# Designing an antibody Fv against a bacterial winged helix regulator

The target is a bacterial two-component transcriptional regulator of the winged helix family.

Target sequence: MVDAGDLVIDLGAATVTRAGERVHLTPREWGVLQMLVAHRGRLVTQRQLLQTVWGPAYTEETQYLRVYMGQLRRKLETDPAHPRHLITEAGRGYRFEVPAAGERPSEDR

Starting Fv, with each chain numbered sequentially: VH: EVQLVESGGGLVQPGGSLRLSCAASGYTFDEYDIHWVRQAPGKGLEWIGGIDLVIGAPIFSPKFKGRFTISADTSKNTAYLQMNSLRAEDTAVYYCAREAVIQEFDYWGQGTLVTVSS VL: DIQMTQSPSSLSASVGDRVTITCRASSSSRPSIVHWYQQKPGKAPKLLIYSTSNLYSGVPSRFSGSRSGTDFTLTISSLQPEDFATYYCQQGISGATFGQGTKVEIK

In silico complex, binder last:
């Protein structure tokens, strides 16, 4: 169970709630999110995401990740244009952020 | 309830082509992906690939990338497996299966037999 | 390339026996979940256990799944006549990979 304030992710149950409401994710959307949340705070490379979510035959289709990150941000971020959790590391990959211990849930810009 | 129905199987000569269909009903088609799994007589399950309905592109196992084509027509709630240059080793029952959120296959069709024989 | 190795490949058992089937992943760097399927002759597979240990809807509680390291286990606590079938594990993400199957036969 990962509690990121208004976003609660249960990796065991494969569920996501935002502001107390269940959010439906497609299999690839969940695959991307699960990878990022399982490695939270750390970079997950484009290649790791592609190979894990789409399979070992997929190493260069980075445009898939851009589409899926956009969809995840629209579903999960308060402001998709200024994400607080689903962070791009330009040219390298993506990272999931959780507020530091003791911080209240809040919007970062 | 959720149903998947394969069709299009049959006898085909080596080198031939065959197109399989998977008609889906009982759920919102674009919320799940459809995958193809085959089983040669007396053998185990072998994943071929699926269709990523968000991207509109196939997700292939490495063995099958470049050999087959996977597509879908969302207006007909149908996924397709196009098989070309068929070989005797492609003889199998071909299943379609629905992929749920954690990539489990929760619903399967009853399968369609493809026989590649000279 | 990820492989799932099931053992045993077959077993004979009597009604009432406790049966254990193991599925081992070839790499520990992958996400740690496995799904289990039951297949009877001439029928499509049916989902039995998802996400390592969760019973799918309508599956009897005599079935259970667990994990230890890279080993995933399906257990049938008291085998019933309808449980004679072939069982497959499947590693989920990165394109489905099935184990070779374990045939459970009546002794």
């Amino acid at each position: 169970m990962v509690d990121a304030g208004d976003l609660v992710i249960d990796l065991g149950a494969a569920t996501v709630t935002r502001a107390g409401e269940r959010v439906h994710l497609t299999p690839r959307e969940w695959g991307v999110l699960q990878m990022l949340v399982a490695h939270r705070g750390r970079l997950v490379t484009q290649r790791q995401l592609l190979q894990t979510v789409w399979g070992p035959a997929y190493t260069e289709e980075t445009q898939y990740l851009r589409v899926y990150m956009g969809q995840l941000r629209r579903k999960l971020e308060t402001d998709p244009a200024h994400p607080r959790h689903l962070i791009t590391e330009a040219g390298r990959g993506y990272r999931f952020e959780v507020p530091a211990a003791g911080e209240r849930p809040s919007e970062d810009r | 309830e959720v149903q998947l129905v394969e069709s299009g199987g049959g006898l085909v000569q080596p080198g031939g082509s065959l197109r399989l269909s998977c008609a889906a009903s009982g759920y919102t088609f674009d919320e799940y992906d459809i995958h193809w799994v085959r089983q040669a007589p007396g053998k185990g399950l072998e994943w071929i690939g699926g269709i990523d309905l968000v991207i509109g592109a196939p997700i292939f196992s490495p063995k099958f990338k470049g050999r087959f084509t996977i597509s879908a027509d969302t207006s007909k709630n149908t996924a397709y497996l196009q098989m070309n240059s068929l070989r005797a080793e492609d003889t199998a029952v071909y299943y379609c299966a629905r992929e749920a959120v954690i990539q489990e296959f929760d619903y399967w069709g009853q399968g369609t037999l493809v026989t590649v024989s000279s | 390339d990820i492989q799932m190795t099931q053992s045993p490949s077959s077993l004979s058992a009597s009604v009432g026996d406790r049966v254990t089937i193991t599925c081992r992943a070839s790499s520990s760097s992958r996400p740690s979940i496995v799904h289990w399927y039951q297949q009877k002759p001439g029928k499509a597979p049916k989902l039995l256990i998802y996400s390592t240990s969760n019973l799918y809807s309508g599956v009897p509680s005599r079935f259970s799944g667990s994990r230890s390291g890279t080993d995933f286990t399906l257990t049938i606590s008291s085998l019933q006549p309808e449980d004679f079938a072939t069982y497959y594990c499947q590693q989920g993400i990165s394109g489905a990979t099935f184990g070779q199957g374990t045939k459970v036969e009546i002794k």

All structures and binding outcomes here are computed predictions, not measurements.

## Trial 1: VH D52→E and Q103→R

How do these changes look for binding?

Prediction: Very poor; binding deteriorates sharply. In CDR-H2, D52 hydrogen-bonds to target W54 and Y68, while Q103 in CDR-H3 only grazes target P27 and R28. The variant has no reliable placement. Glutamate may overshoot the hydrogen bonds, or arginine may repel R28.

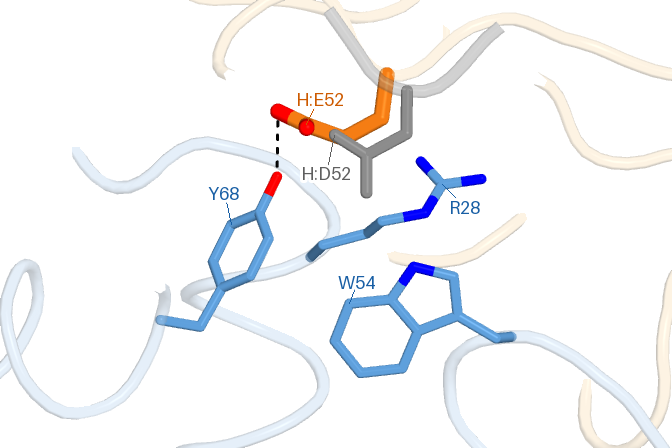
VH D52→E near target R28, W54 and Y68, with the old side chain gray, the new one orange and target residues blue. The close-ups each come from a single predicted structure, whose polar contacts are dashed; a bond that most other predictions lack is treated as absent in the text.

## Trial 2: VH V54→S and VL S94→L

Are these changes a help, a hindrance or neither?

Prediction: A major hindrance. V54 rests against target Y68, and S94 in CDR-L3 makes a backbone hydrogen bond with target T52. No dependable complex emerges. Serine gives up nonpolar surface and leucine adds bulk beside a close backbone contact; either could be responsible.

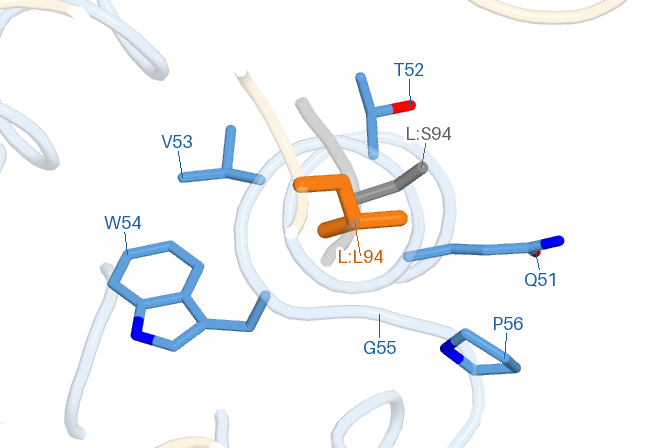
VL S94→L beside target Q51 through P56.

## Trial 3: VH D33→R and I59→Y

Does binding go down after these changes?

Prediction: Yes, a long way. D33 in CDR-H1 forms a salt bridge with target R28, and I59 lies against R28 and target W54. The variant's position is uncertain, but reversing the charge would put two arginines together, with a bulky tyrosine nearby.

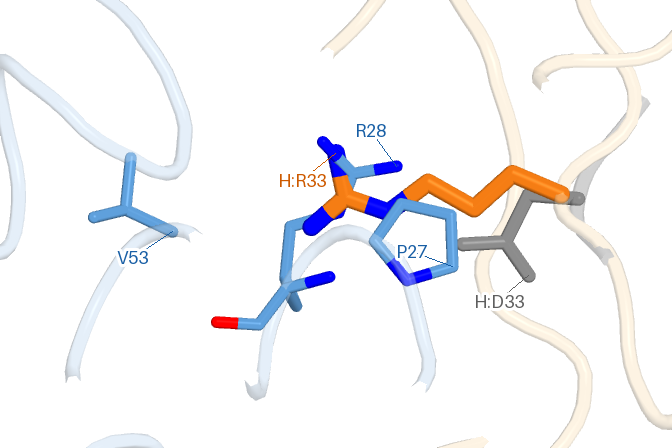
VH D33→R overlaid on the earlier design's pose, with target P27, R28 and V53.

## Trial 4: VH I55→W and VL G95→R

Which direction does binding move?

Prediction: Steeply downward. I55 covers target Y64, V67 and Y68 on a helix, whereas G95 has no consistent contact. The variant cannot be placed reliably. Tryptophan may be too large here, or CDR-L3 may need glycine's flexibility.

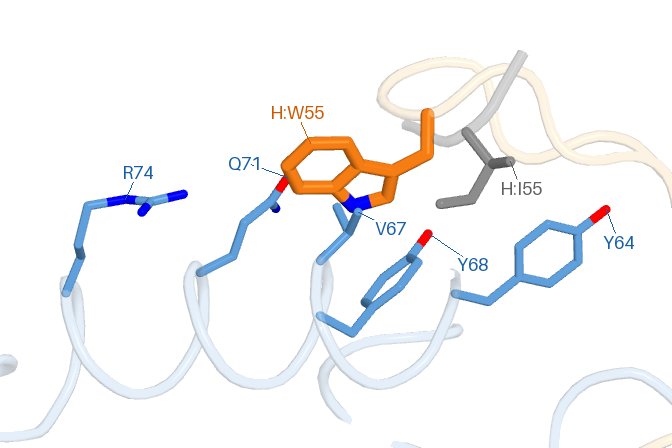
VH I55→W overlaid on the earlier design's pose, with target Y64, V67 and Y68.

## Trial 5: VH P58→F and VL I93→N

Is this variant worth synthesizing for tighter binding?

Prediction: No, it probably binds much worse. P58 hydrogen-bonds through its backbone to target Y58, and I93 just brushes target T52. With no trustworthy model of the new complex, one possibility is that proline's rigidity holds that backbone in position.

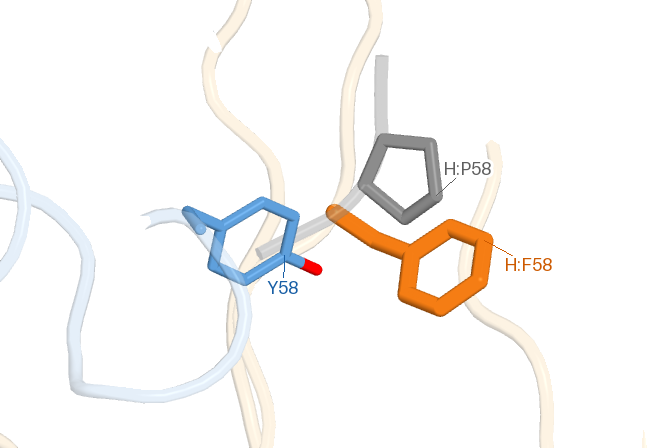
VH P58→F beside target Y58.

## Trial 6: VH E99→Q and Q103→N

How does this pair look for binding?

Prediction: Poor; binding deteriorates. In CDR-H3, Q99 keeps the contact with target P27, but the salt bridge to target R28 becomes a neutral hydrogen bond. N103 remains marginal, and VH I59 gains contact with target Y58. Since glutamine nearly matches glutamate in shape, the missing charge is the likeliest cause.

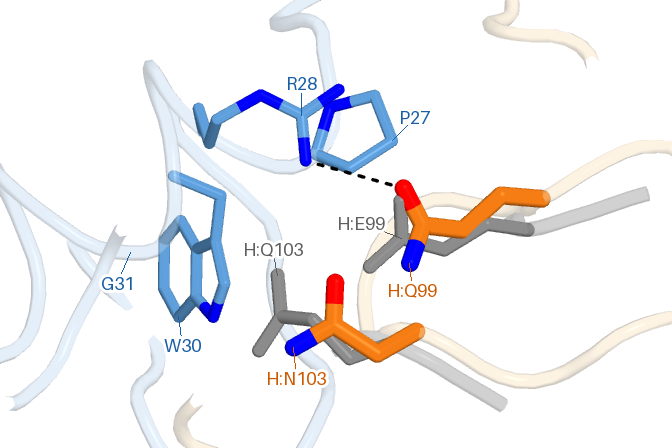
VH E99→Q and Q103→N near target P27, R28, W30 and G31.

## Trial 7: VL S94→D and G95→I

What is the verdict on these changes?

Prediction: A serious hindrance. S94 supplies the backbone hydrogen bond to target T52, and the variant has no credible binding position. A new charge there, or a branched side chain replacing the adjacent glycine, could disturb CDR-L3.

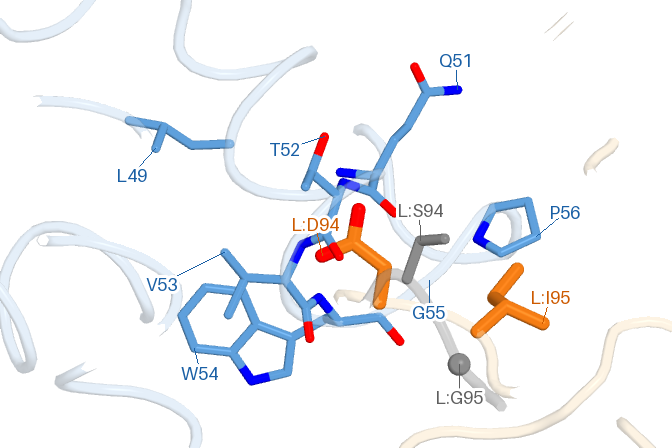
VL S94→D and G95→I overlaid on the earlier design's pose, with target Q51 through P56.

## Trial 8: VH D33→I and I102→H

Does binding fall with this pair?

Prediction: Yes, sharply. I33 still touches target R28 but cannot form a salt bridge. H102 keeps little of isoleucine's contact with target A14, and VH D52 loses its hydrogen bond to target W54. Nonpolar contact seems a poor substitute for charge pairing, though histidine may share the blame.

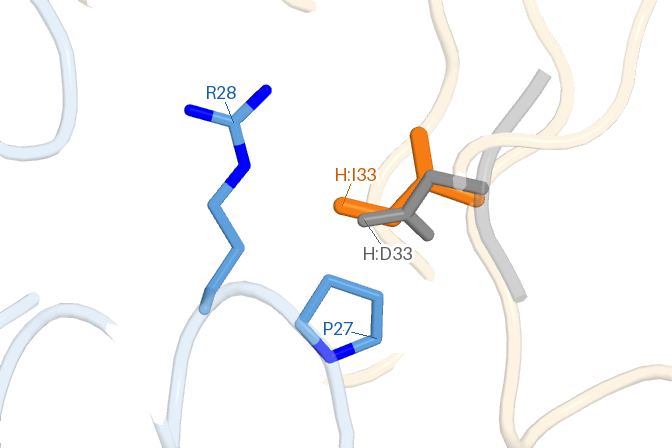
VH D33→I beside target P27 and R28.

## Trial 9: VH V54→I and VL S94→A

Which way does binding move?

Prediction: Upward. Isoleucine, one carbon larger than valine, keeps the contact with target Y68 and also reaches target T26 and E29. A94 loses the backbone hydrogen bond and only skims target Q51 through G55. Fuller packing at VH 54 plausibly explains the gain, though neither change is tested alone. Both enter the running best, which until now is the starting design.

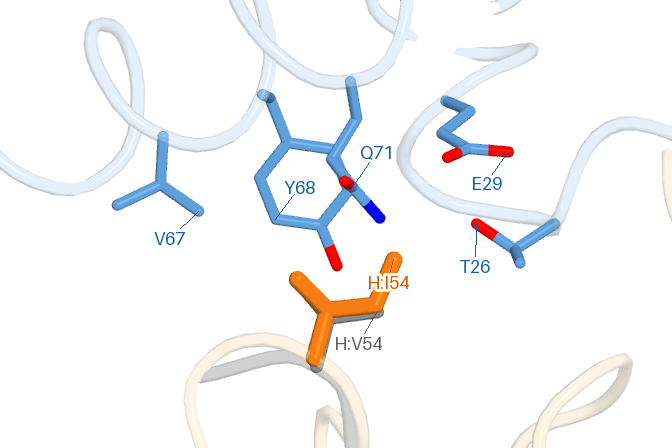
VH V54→I among target T26, E29 and Y68.

## Trial 10: VH D33→N and I59→M

Is this variant worth making for tighter binding?

Prediction: No, it probably binds far worse than the running best. Asparagine keeps aspartate's size but removes the charge facing target R28. Methionine puts a more flexible chain where I59 meets target R28 and W54. The complex is too uncertain to show new contacts, but charge loss is again a suspect.

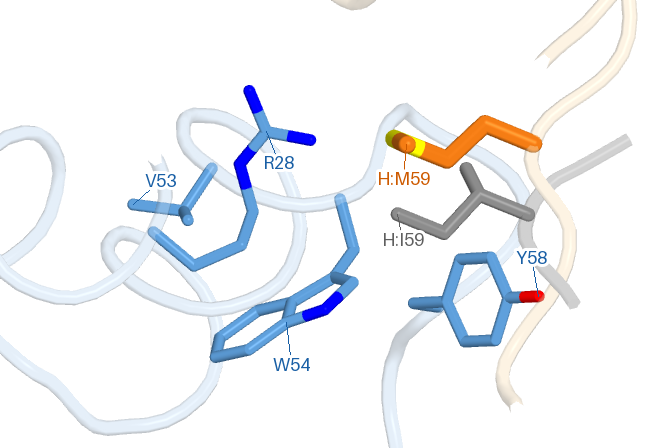
VH I59→M near target R28, V53, W54 and Y58.

## Trial 11: VH I55→Y and Q103→W

How do these changes look for binding?

Prediction: Promising; binding improves. Y55 keeps target Y64 and V67 and trades Y68 for Q63. In the running best, Q103 hydrogen-bonds to the backbone of target P27; W103 instead bonds to that of T52 and lies against target W54 and G55.

Elsewhere, VH D33, A57 and P62 gain contacts with target P27, Y64 and P56 respectively, while VH I54 loses E29 and VH V101 loses W30. The rings probably help by covering more surface, with the indole also donating a hydrogen bond. Both changes join the running best.

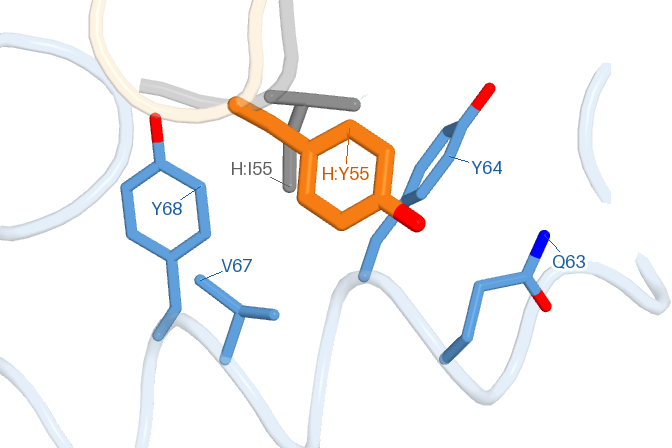
VH I55→Y beside target Q63, Y64, V67 and Y68.

## Trial 12: VH Y32→G and Y55→S

Do these changes help, hinder or do neither?

Prediction: They hinder. S55 gives up target Q63, Y64 and V67 and hardly reaches Y68, suggesting that serine is too small to cover this helix. Position 32 only grazes target P27 either way, but glycine may loosen CDR-H1, since VH E31 loses its backbone hydrogen bond to target H24.

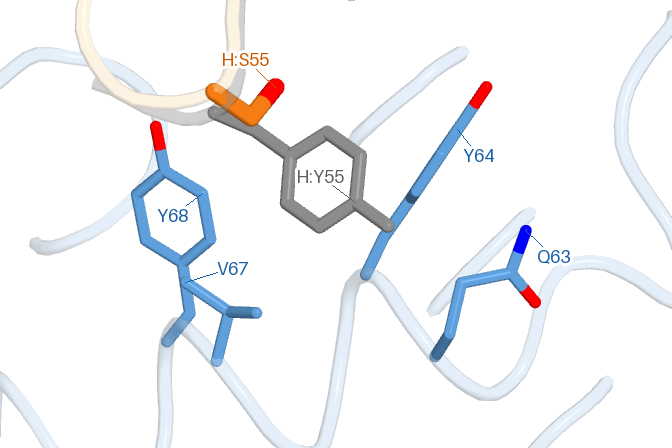
VH Y55→S near target Q63, Y64, V67 and Y68.

## Trial 13: VH I54→V and I102→Y

Does binding drop after these changes?

Prediction: Yes, greatly. V54 retains target T26 and Y68 and adds Q71. In the running best, I102 sits against target R28, G31 and V53; Y102 instead meets W30, G31 and Q34 and hydrogen-bonds to the backbone of T52. VH W103 loses its own T52 bond and its W54 contact, and VH V101 leaves target A14. Tyrosine seems to displace its neighbours, although the return to valine may also cost something.

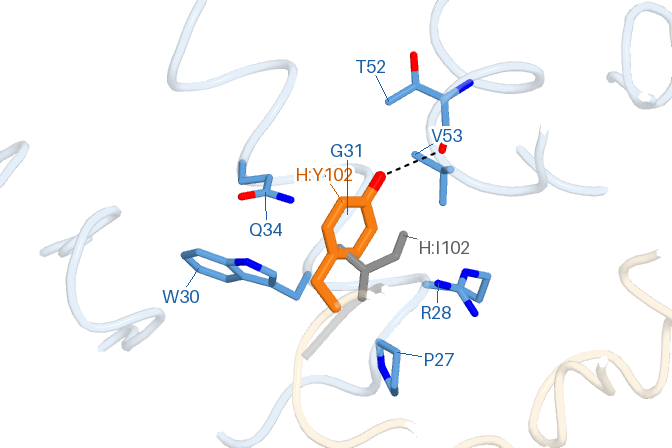
VH I102→Y among target W30, G31, Q34, T52 and V53.

## Trial 14: VH H35→V and D52→N

Where does this pair take binding?

Prediction: Downward. N52 loses the hydrogen bonds to target W54 and Y68, and V35 loses histidine's faint contact with target R28. VH I54 comes away from target T26 and Y68, while VH Y55 shifts from Q63 toward E29 and Y68. Aspartate, the stronger hydrogen-bond acceptor, probably anchors CDR-H2.

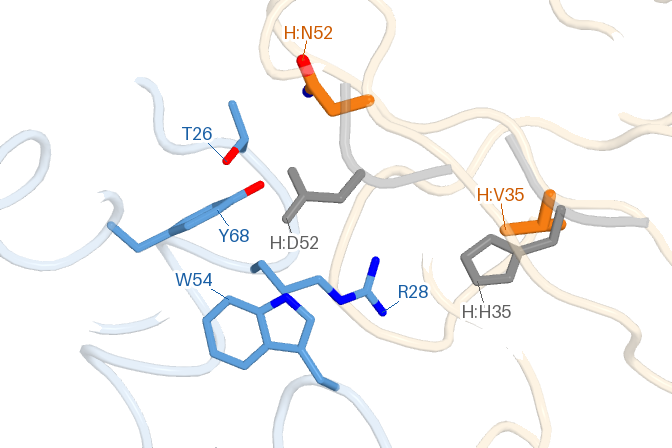
VH D52→N and H35→V near target T26, R28, W54 and Y68.

## Trial 15: VH A100→S and I102→T

Is this variant worth synthesizing for tighter binding?

Prediction: Probably not; binding looks about the same. Position 100 stays at the fringe of target P27. T102 gives up target R28 and V53 but keeps G31 and hydrogen-bonds to the backbones of P27 and G31. Those bonds, with new contacts from VH Y32, V101 and W103, may offset the lost packing. Neither change is kept.

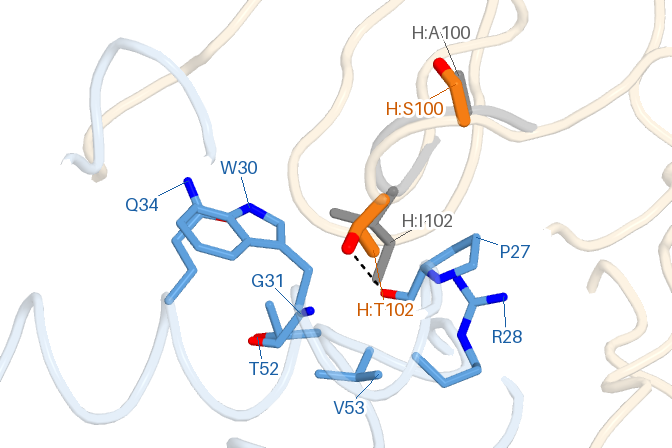
VH I102→T and A100→S near target P27, R28, G31 and V53.

## Trial 16: VH E99→I and VL G95→Y

What is the outlook for binding?

Prediction: Very poor; binding deteriorates badly, and the variant has no reliable placement. Isoleucine cannot replace the salt bridge from E99 to target R28. Tyrosine may also crowd target G55 and P56, which G95 lightly touches in the running best.

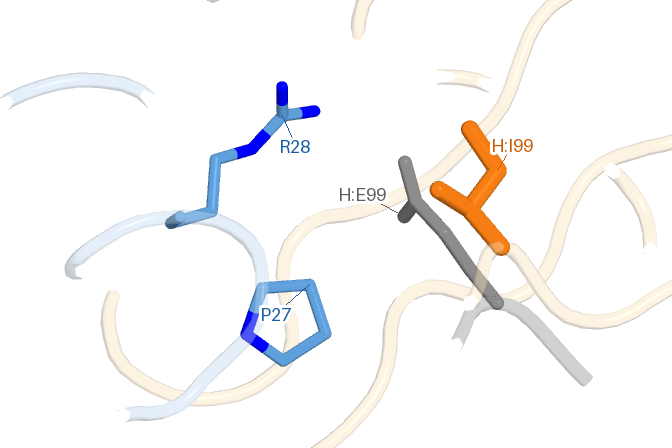
VH E99→I beside target P27 and R28.

## Trial 17: VH E31→Q and VL A94→N

Are these changes a help, a hindrance or neither?

Prediction: Neither, really. Q31 preserves both the packing and the backbone hydrogen bond with target H24, so charge seems unimportant here. N94 meets target T52 more firmly than alanine, and VH Y32 gains contact with H24, without evident benefit. The running best stands.

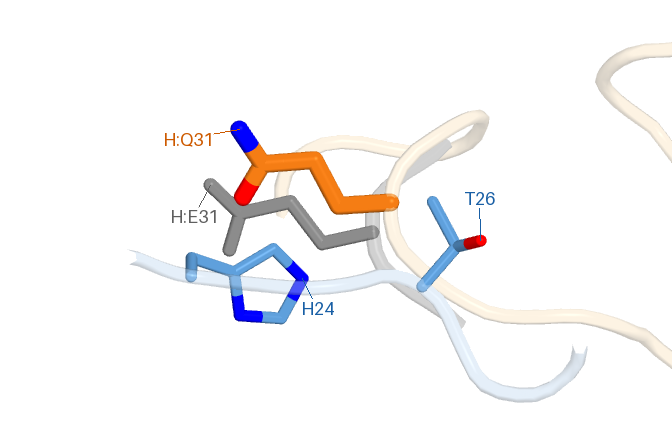
VH E31→Q beside target H24 and T26.

## The final design

The best design comes from trial 11 and carries VH V54→I, I55→Y and Q103→W with VL S94→A. It is predicted to bind far better than the start, with a confidently modelled interface.

Final sequences: VH: EVQLVESGGGLVQPGGSLRLSCAASGYTFDEYDIHWVRQAPGKGLEWIGGIDLIYGAPIFSPKFKGRFTISADTSKNTAYLQMNSLRAEDTAVYYCAREAVIWEFDYWGQGTLVTVSS VL: DIQMTQSPSSLSASVGDRVTITCRASSSSRPSIVHWYQQKPGKAPKLLIYSTSNLYSGVPSRFSGSRSGTDFTLTISSLQPEDFATYYCQQGIAGATFGQGTKVEIK

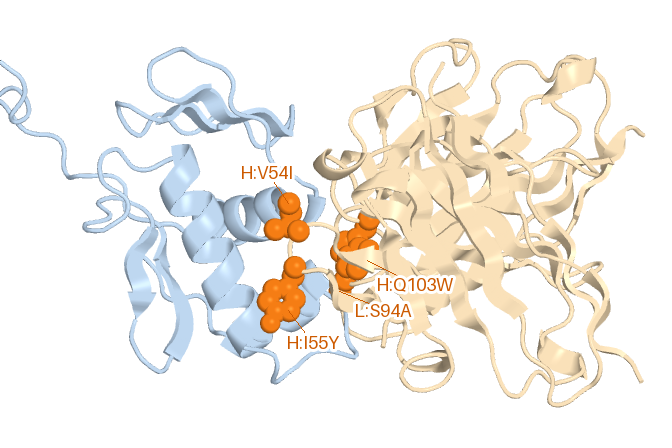
The whole final complex, with the target pale blue, the binder pale orange and side chains that differ from the start as orange spheres.

## What this target wants

Because every trial pairs two changes, preferences at single positions are inferences. The predictions favor an interface carried by VH, with acidic anchors: D33 and E99 pair with target R28, and D52 accepts hydrogen bonds from target W54 and Y68.

Around these, they favor isoleucine at VH 54 against target T26 and Y68, tyrosine at VH 55 across target Q63, Y64 and V67, and tryptophan at VH 103 against target T52, W54 and G55. VH 102 suits a compact, branched residue, either isoleucine or threonine. They also favor keeping VH I59 against target R28 and W54, and VH P58, whose backbone joins that of VH F60 in bonding to target Y58.

The predictions weigh against altering the three acidic anchors, placing serine at VH 54 or 55, or putting a ring at VH 102. VL 94 accepts serine, alanine or asparagine, but VL G95 is safest left alone, since every variant replacing it is predicted to bind far worse.